# Editing a nanobody against a bacterial DUF4878 domain-containing protein

Target, the DUF4878 domain-containing protein (possibly a single domain of it): MKTRGLISRQVGSYGAATVLSVLTLAVFAYSKDTGPESTVRRYHQSIIDGEISDLAKVTIGTDGAQEQLRMIVTGALRQSEGVTLGRVRQDGREAYADVVYVLPGGRGMTTLRFMVRKPNLKWKIDSEGTLRLLSRMNQFE

Starting nanobody, numbered sequentially along the chain like the target: EVQLVESGGGLVQTGDSLRLSCAASGSSSFLVNMAWFRQAPGKQRELVARVSVIDGKYYADFAKVRFTISRDTAKQTVYLQMSSLRPEDTAVYYCAVADIVGNYWGQGTQVTVSS

The two are predicted to dock like this:
């Protein structure tokens, strides 16, 4: 199995090891992939790279919902040693994509299910729908 | 690490109201869920109410009529408004909050309701 598909073709060269050794969300340069998987990967990469303008291109919802989701994902990424895309289920213009955040020190992993929709020509993360899914998690006991 | 500061407990009489507050600070993550639990002497800790990031609320049966949970997202603060207090509401009330990674608990604040 070649998960290498996630490995950076980083131009401008930090030393490939720096980016690859953290094994953050795998980002293939330009996915021509226009599906929900690409959208979720670009969302995470934009946060990792600090590219706020790119973030807005891949999300929909109120400004408040977008900000809340961004803060949640930023916190998850900061506390994680790895991120990978899990199961993606698509039904027409809607999809659910699981993102798995691997925690350091053998603490296991946690999963956030993203709701992704195609309201017109491009897939976008539904920030309000994603927050709704997250609100149903039982995190106390 | 998240630090929680609970306030608003105390000694009151039957029929009185109290408002508990719990402010979360030091978080590197946005909080998803916030809740209040309580533990009476000799009993197990039990959920009182919880509120989600989208303001979805859940109450234990004993709390549904008399207690109201709310949150202030900007302050990352959760409140419990308790009305028509009864002696059986006497307990230590604990704030609990969670981000996507883990959960965190306050030290507890004593509520005592005299008859």
């Amino acid at each position: 199995m070649k998960t290498r598909g996630l490995i950076s073709r980083q131009v401008g060269s930090y030393g490939a090891a720096t980016v690859l050794s953290v094994l953050t969300l795998a980002v293939f340069a330009y996915s021509k992939d226009t599906g929900p998987e690409s959208t979720v990967r670009r969302y995470h990469q934009s946060i990792i790279d600090g590219e706020i303008s790119d973030l807005a291109k891949v999300t929909i919802g109120t400004d408040g919902a977008q900000e809340q989701l961004r803060m949640i994902v930023t916190g998850a990424l900061r506390q994680s040693e790895g991120v990978t895309l899990g199961r993606v289920r698509q039904d027409g213009r809607e999809a659910y994509a699981d993102v798995v955040y691997v925690l350091p020190g053998g603490r296991g992993m946690t999963t956030l299910r993203f709701m992704v929709r195609k309201p017109n020509l491009k897939w976008k993360i539904d920030s309000e729908g994603t927050l709704r899914l997250l609100s149903r998690m039982n995190q106390f006991e | 690490e998240v630090q929680l500061v609970e306030s608003g407990g105390g000694l009151v009489q039957t029929g009185d109201s109290l408002r508990l507050s719990c402010a979360a600070s030091g978080s590197s993550s946005f909080l998803v869920n916030m809740a209040w639990f309580r533990q009476a002497p000799g009993k197990q800790r039990e959920l009182v109410a919880r509120v989600s990031v989208i303001d979805g609320k859940y109450y234990a049966d004993f709390a549904k009529v008399r207690f109201t949970i709310s949150r202030d997202t900007a302050k990352q603060t959760v409140y419990l408004q308790m009305s028509s207090l009864r002696p059986e509401d006497t307990a230590v009330y604990y704030c609990a909050v969670a981000d996507i990674v883990g959960n965190y608990w306050g030290q507890g604040t004593q509520v005592t309701v005299s008859s």

All structures and binding outcomes described here were computed, and none was measured.

## 1. S29V

The first edit put valine in place of Ser29, a CDR1 residue of the nanobody that hydrogen-bonded to the target's Gln79. Computed binding went down sharply, and the mutant could not be placed reliably on the target. Valine has no hydroxyl and branches close to the backbone, so it may have both removed a polar contact and crowded the target helix. The starting design remained the current lead.

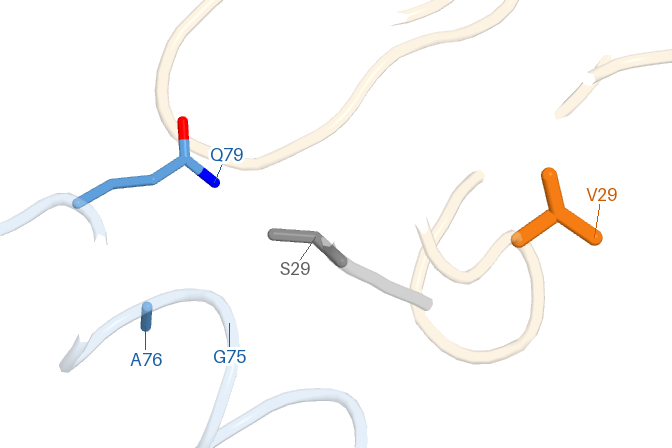
S29V overlaid on the earlier design's pose near target Gly75, Ala76 and Gln79, with the old side chain gray, the new one orange and target residues blue. Throughout, dashed lines are the polar contacts of just the one model drawn; the text counts only contacts that most of the models share.

## 2. A98Y

Ala98, in CDR3, rested against the target's loop residues Gln139 and Phe140. Replacing it with tyrosine was predicted to be severely damaging. No dependable model of the complex emerged, and the likeliest explanation was that a phenol ring could not fit where a methyl group had been.

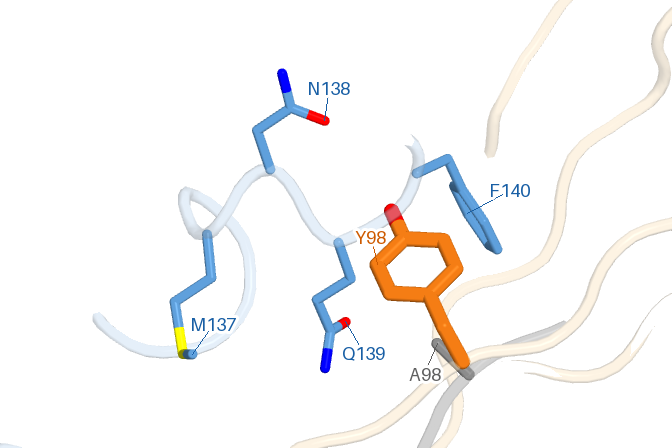
A98Y superimposed on the earlier design's pose, with target residues Met137 to Phe140.

## 3. I100T

Threonine replaced CDR3's Ile100, whose side chain touched the target's Ile72, Ala76 and Leu112 while its backbone hydrogen-bonded to Thr110. The edit was predicted to weaken binding and was dropped. Thr100 kept the backbone bond and the Leu112 contact but no longer reached Ile72 or Ala76. A shorter, more polar side chain probably filled this hydrophobic site less well.

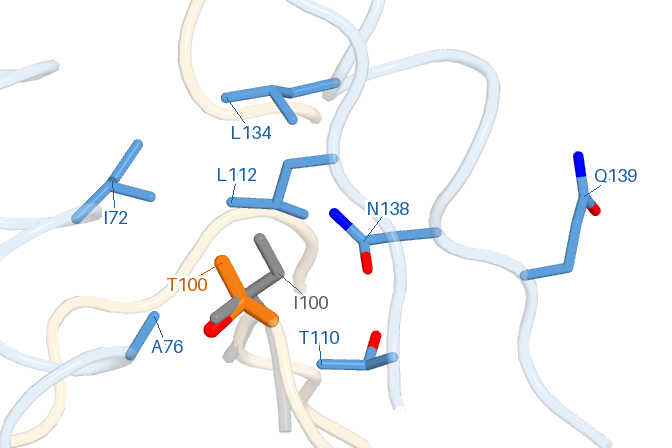
I100T amid target residues including Ile72, Ala76, Thr110 and Leu112.

## 4. A35F

This mutant carried phenylalanine instead of Ala35, a CDR1 residue lying against the target's Phe140. Computed binding went down, so the current lead stood.

Phe35 still touched Phe140, and new contacts formed elsewhere, including a hydrogen bond from the nanobody's Arg50 to the backbone of target Ser135. However, the nanobody's Asn33, Phe37 and Ala98 all lost their packing with Phe140. The added ring appeared to displace the target's ring from the pocket these residues formed.

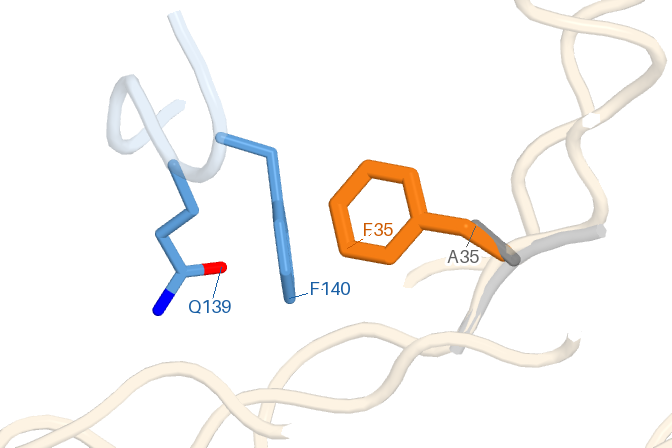
A35F beside target Gln139 and Phe140.

## 5. A96S

Ala96 of CDR3 also lined the pocket for target Phe140, and the edit to serine added only a hydroxyl. It was predicted to be damaging and was not kept. Ser96 stayed against Phe140, but the nanobody's Asn103 lost its packing on that ring, while its Ile100 gained a contact with target Tyr101. The hydroxyl found no hydrogen-bond partner on the target, which may have made it costly to bury beside an aromatic ring.

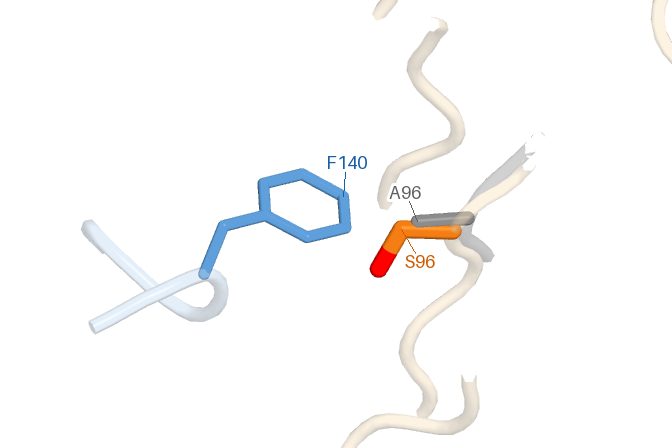
A96S next to target Phe140.

## 6. A98L

Leucine was tried at CDR3 position 98, where alanine contacted target Gln139 and Phe140. A large drop in computed binding followed, and the mutant's position on the target was uncertain. Leucine is nonpolar and more flexible than tyrosine, so their shared outcome pointed to bulk as the problem.

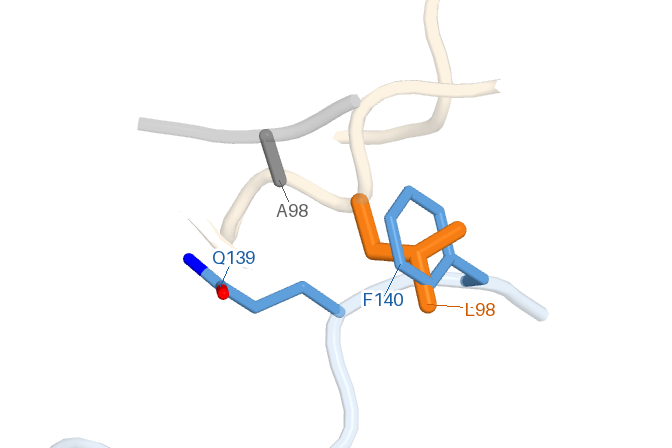
A98L laid over the earlier design's pose, near target Gln139 and Phe140.

## 7. S52A

In CDR2, Ser52 sat against the target's helical Ser135, and alanine removed its hydroxyl. The edit was predicted to be tolerated, with essentially no change in binding, and the current lead was retained.

Ala52 only grazed Ser135. Elsewhere, the nanobody's Asn33 hydrogen-bonded to the backbone of target Asn138, its Arg50 bonded to Gln139, and its Ile54 reached Glu128. Either the hydroxyl contributed little or these adjustments made up for it.

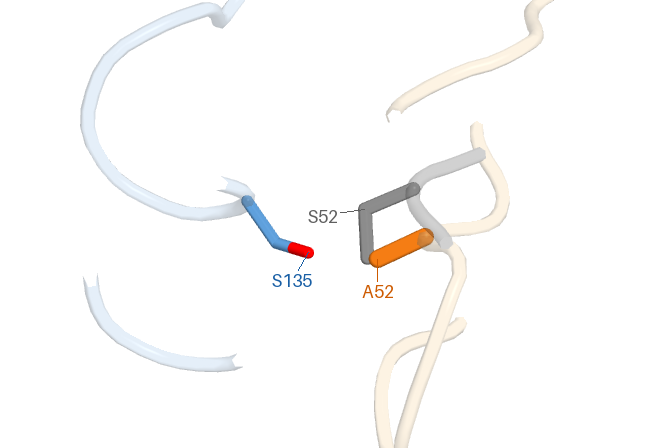
S52A alongside target Ser135.

## 8. V97I

Val97 of CDR3, which made only marginal contact with target Phe140, was lengthened to isoleucine. This was predicted to weaken binding greatly, and the edit was discarded. Ile97 was just as peripheral, and the nanobody's Val53 gained a contact with target Ser135. The contacts did not explain the loss, although a change in how CDR3 was supported was one possibility.

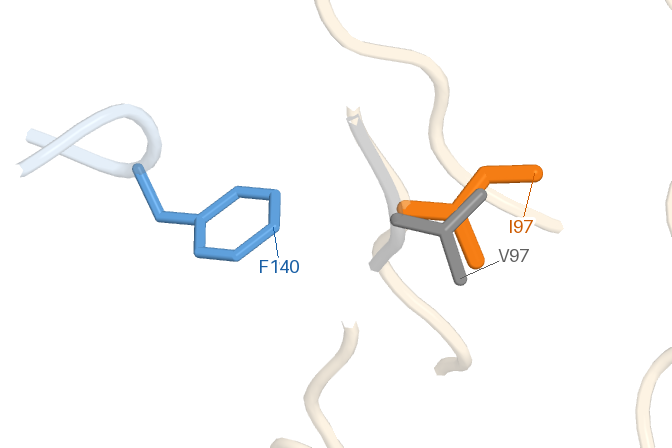
V97I shown with target Phe140.

## 9. A98S

Serine was next to replace Ala98, the CDR3 residue beside target Gln139 and Phe140. The edit was predicted to be advantageous, and this mutant became the current lead.

Ser98 hydrogen-bonded to the backbone of target Asn138 and packed against both Asn138 and Phe140. Its neighbours shifted too: the nanobody's Ile100 traded target Ile72 and Leu112 for packing on Thr110 and Met137, and its Val101 left Gln79. Serine was probably small enough for a space that had excluded leucine and tyrosine. Unlike the hydroxyl tried at position 96, this one had a partner on the target.

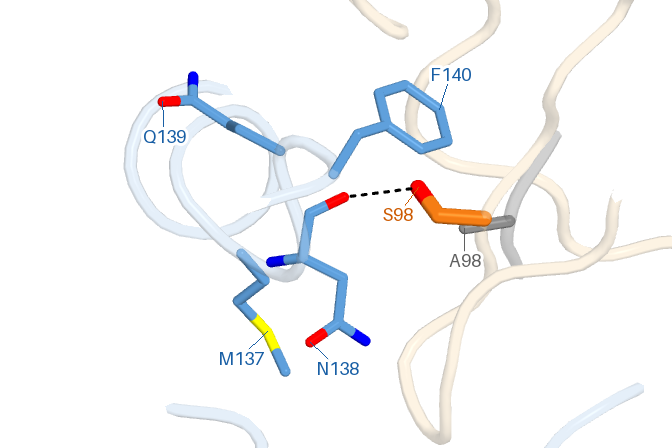
A98S with the target loop from Met137 to Phe140.

## 10. I100F

In the current lead, CDR3's Ile100 touched target Ala76, Thr110 and Met137, and its backbone hydrogen-bonded to Thr110 and Asn138. With phenylalanine there, computed binding fell steeply, and the edit was rejected.

The ring contacted the target's Ala76, Tyr101, Thr110 and Leu112, but the backbone hydrogen bonds and the Met137 contact disappeared. Accommodating a rigid ring may have pushed the CDR3 backbone away from its partners, a cost that hydrophobic packing did not repay.

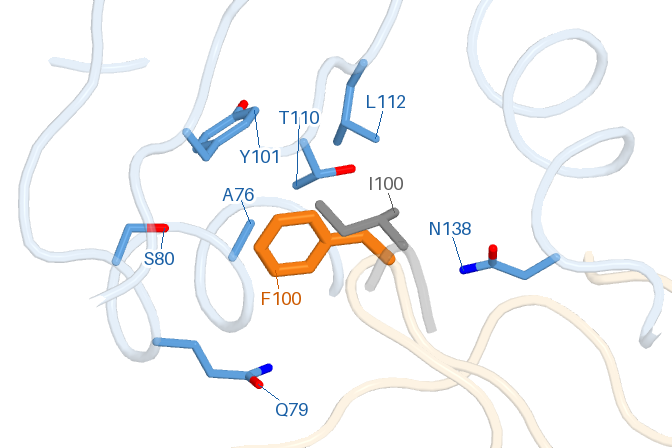
I100F among target residues including Ala76, Tyr101, Thr110, Leu112 and Asn138.

## 11. A96Y

Tyrosine was substituted for CDR3's Ala96, whose methyl group met target Phe140. The edit was predicted to be highly damaging, and no trustworthy bound arrangement was found. As with A35F, a ring in the pocket wall probably took up room that Phe140 needed. Neither a small polar residue nor a large aromatic one had matched alanine here.

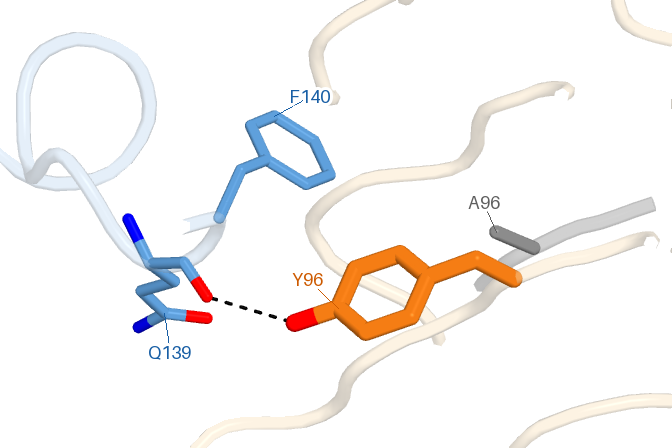
A96Y near target Gln139 and Phe140.

## 12. V32L

Val32 of CDR1, which contacted target Leu134 in the current lead, was changed to leucine. Computed binding went up, and the mutant carrying V32L+A98S became the current lead.

Leu32 packed against target Ile72 and Met137 instead of Leu134, while the nanobody's Val53 lost its contact with Leu131. The longer side chain seemed to bridge a target helix and the loop leading to Phe140, covering nonpolar surface on both.

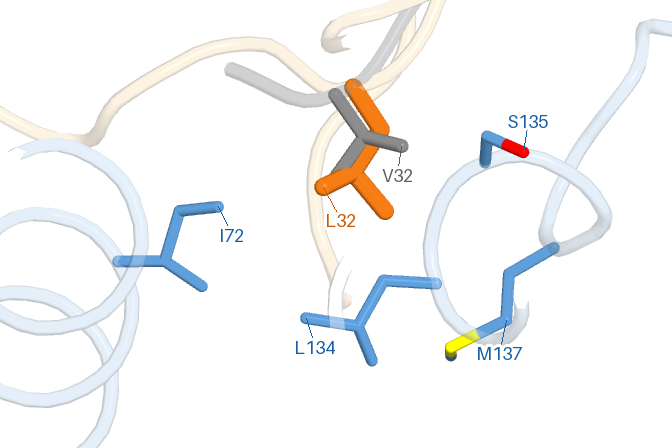
V32L with target Ile72, Leu134, Ser135 and Met137.

## 13. N33G

CDR1's Asn33 hydrogen-bonded to the backbone of target Ser135 and Met137 and also lay against Phe140. Removing its side chain with glycine was predicted to weaken binding substantially, so the current lead was unchanged.

Gly33 lost those bonds and scarcely reached Phe140. The nanobody's Leu32 also lost Met137, and its Arg50 lost Gln139 and Phe140, though its Val101 regained target Gln79. The asparagine amide had probably held the target loop in position for its neighbours, and glycine may also have loosened CDR1.

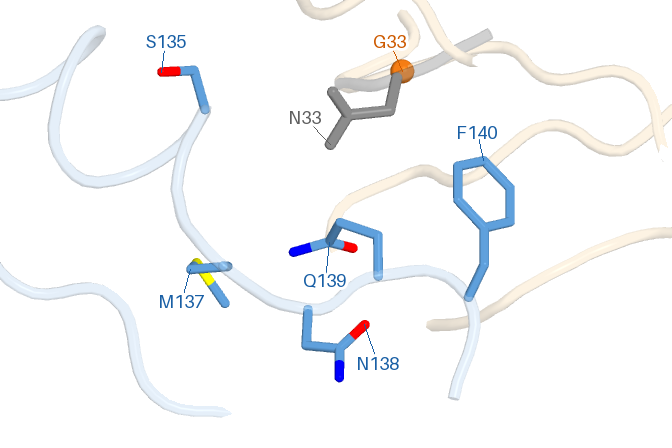
N33G beside target Ser135 and Met137 to Phe140.

## 14. I100L

Ile100 of CDR3 now contacted target Ala76, Thr110 and Leu112, with a backbone hydrogen bond to Thr110. It was exchanged for its isomer, leucine. Computed binding went down, and isoleucine stayed.

Leu100 touched the target's Tyr101, Thr110, Leu112 and Met137, and its backbone bonded to Thr110 and Asn138. It lost Ala76, however, and the nanobody's Leu32 lost Met137. With other contacts gained elsewhere, the cause was not obvious. Taken with the threonine and phenylalanine mutants, the result suggested that the site suited isoleucine's particular mix of size, branching and hydrophobicity.

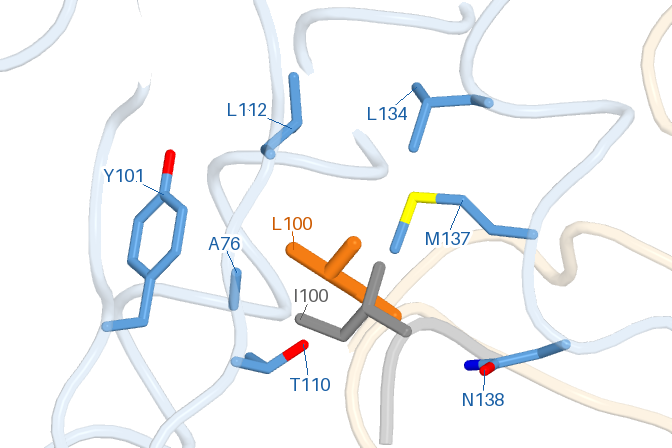
I100L among target residues including Ala76, Tyr101, Thr110, Leu112 and Met137.

## 15. L32S

Serine replaced Leu32, the CDR1 residue spanning target Ile72 and Met137. The edit was predicted to be very damaging, left no reliable binding geometry, and was set aside. A short polar side chain presumably could not cover this nonpolar patch. The predicted order of leucine, then valine, then serine fitted a need for hydrophobic reach.

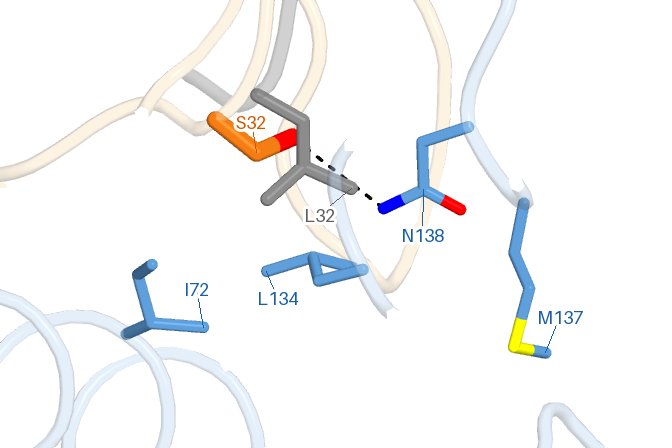
L32S with target Ile72, Leu134, Met137 and Asn138.

## 16. S98Y

CDR3's Ser98, which bonded to the backbone of target Asn138 and packed on Asn138 and Phe140, was changed to tyrosine. Computed binding dropped far below that of the current lead, and the complex could not be modelled with confidence. Tyrosine also has a hydroxyl, but carries it at the far end of a ring that probably found no more room than it had in the starting design.

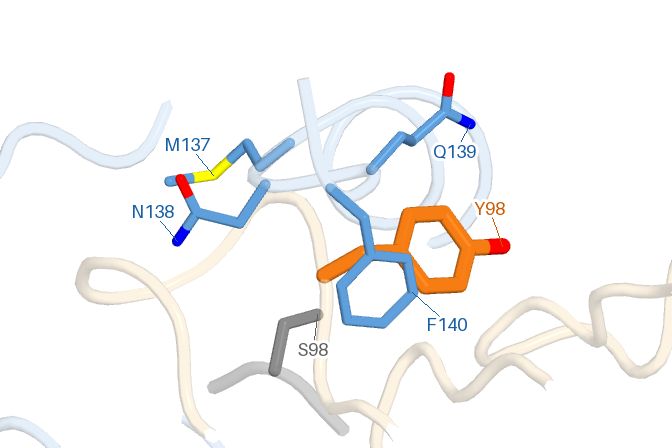
S98Y placed on the earlier design's pose, with target Met137 to Phe140.

## 17. F30L

Phe30 of CDR1 lay against Met71 and Ile72 on a target helix. Its replacement by leucine was predicted to strengthen binding, making this mutant the current lead.

Leu30 kept those contacts and added target Gln68. Next door, the nanobody's Ser29 exchanged its hydrogen bond to Gln79 for one to the backbone of Ile72. The smaller, more flexible side chain may have let CDR1 settle more closely on the helix.

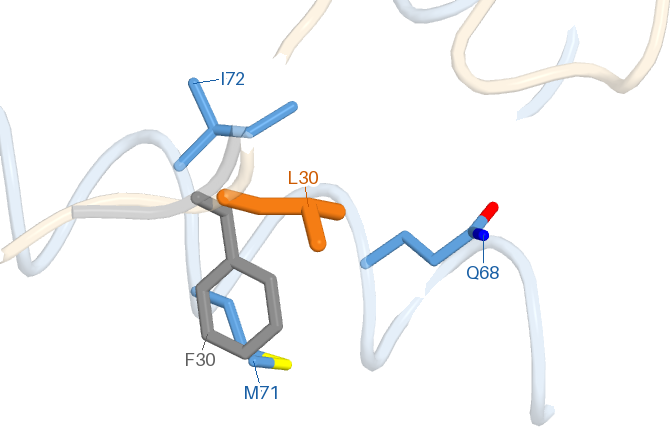
F30L against target Gln68, Met71 and Ile72.

## The final design and what the target favors

The best design overall carried F30L+V32L+A98S. It had a confidently modelled interface and was predicted to bind much more strongly than the starting nanobody.

Final sequence: EVQLVESGGGLVQTGDSLRLSCAASGSSSLLLNMAWFRQAPGKQRELVARVSVIDGKYYADFAKVRFTISRDTAKQTVYLQMSSLRPEDTAVYYCAVSDIVGNYWGQGTQVTVSS

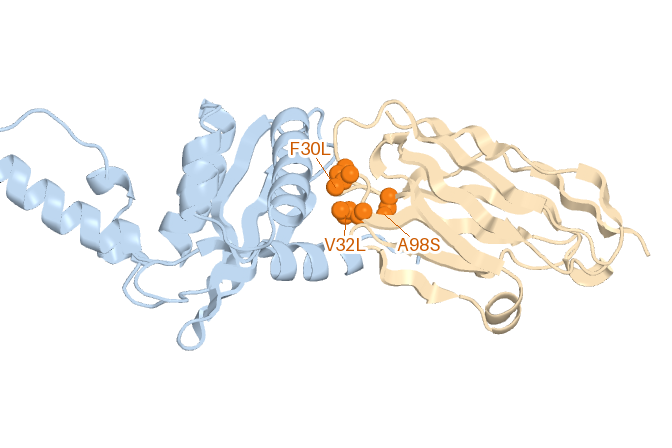
The whole final complex, with the target pale blue, the nanobody pale orange and the side chains that differ from the start as orange spheres.

The predictions favor a roomy pocket for the target's Phe140, lined by nanobody positions 33, 35, 37, 50, 96, 98 and 103. They favor alanine at 35 and 96, and small polar side chains where the target's backbone offers a partner: asparagine at 33 for Ser135 and Met137, and serine at 98 for Asn138. Serine at 29 is likewise preferred to valine beside the target helix.

On the nonpolar surfaces, they favor aliphatic residues of the right shape. These are leucine at 30 against target Gln68, Met71 and Ile72, leucine at 32 between Ile72 and Met137, and isoleucine at 100 against Ala76 and Leu112, with its backbone bonded to Thr110. Position 52 accepts serine or alanine, whereas 97 prefers valine to isoleucine for reasons that remain unclear.

The changes to avoid, according to the predictions, are bulk at 35, 96 or 98, an unpartnered hydroxyl at 96, loss of the side chain at 33, short polar residues at 32 or 100, and a ring that disrupts the backbone hydrogen bonding at 100.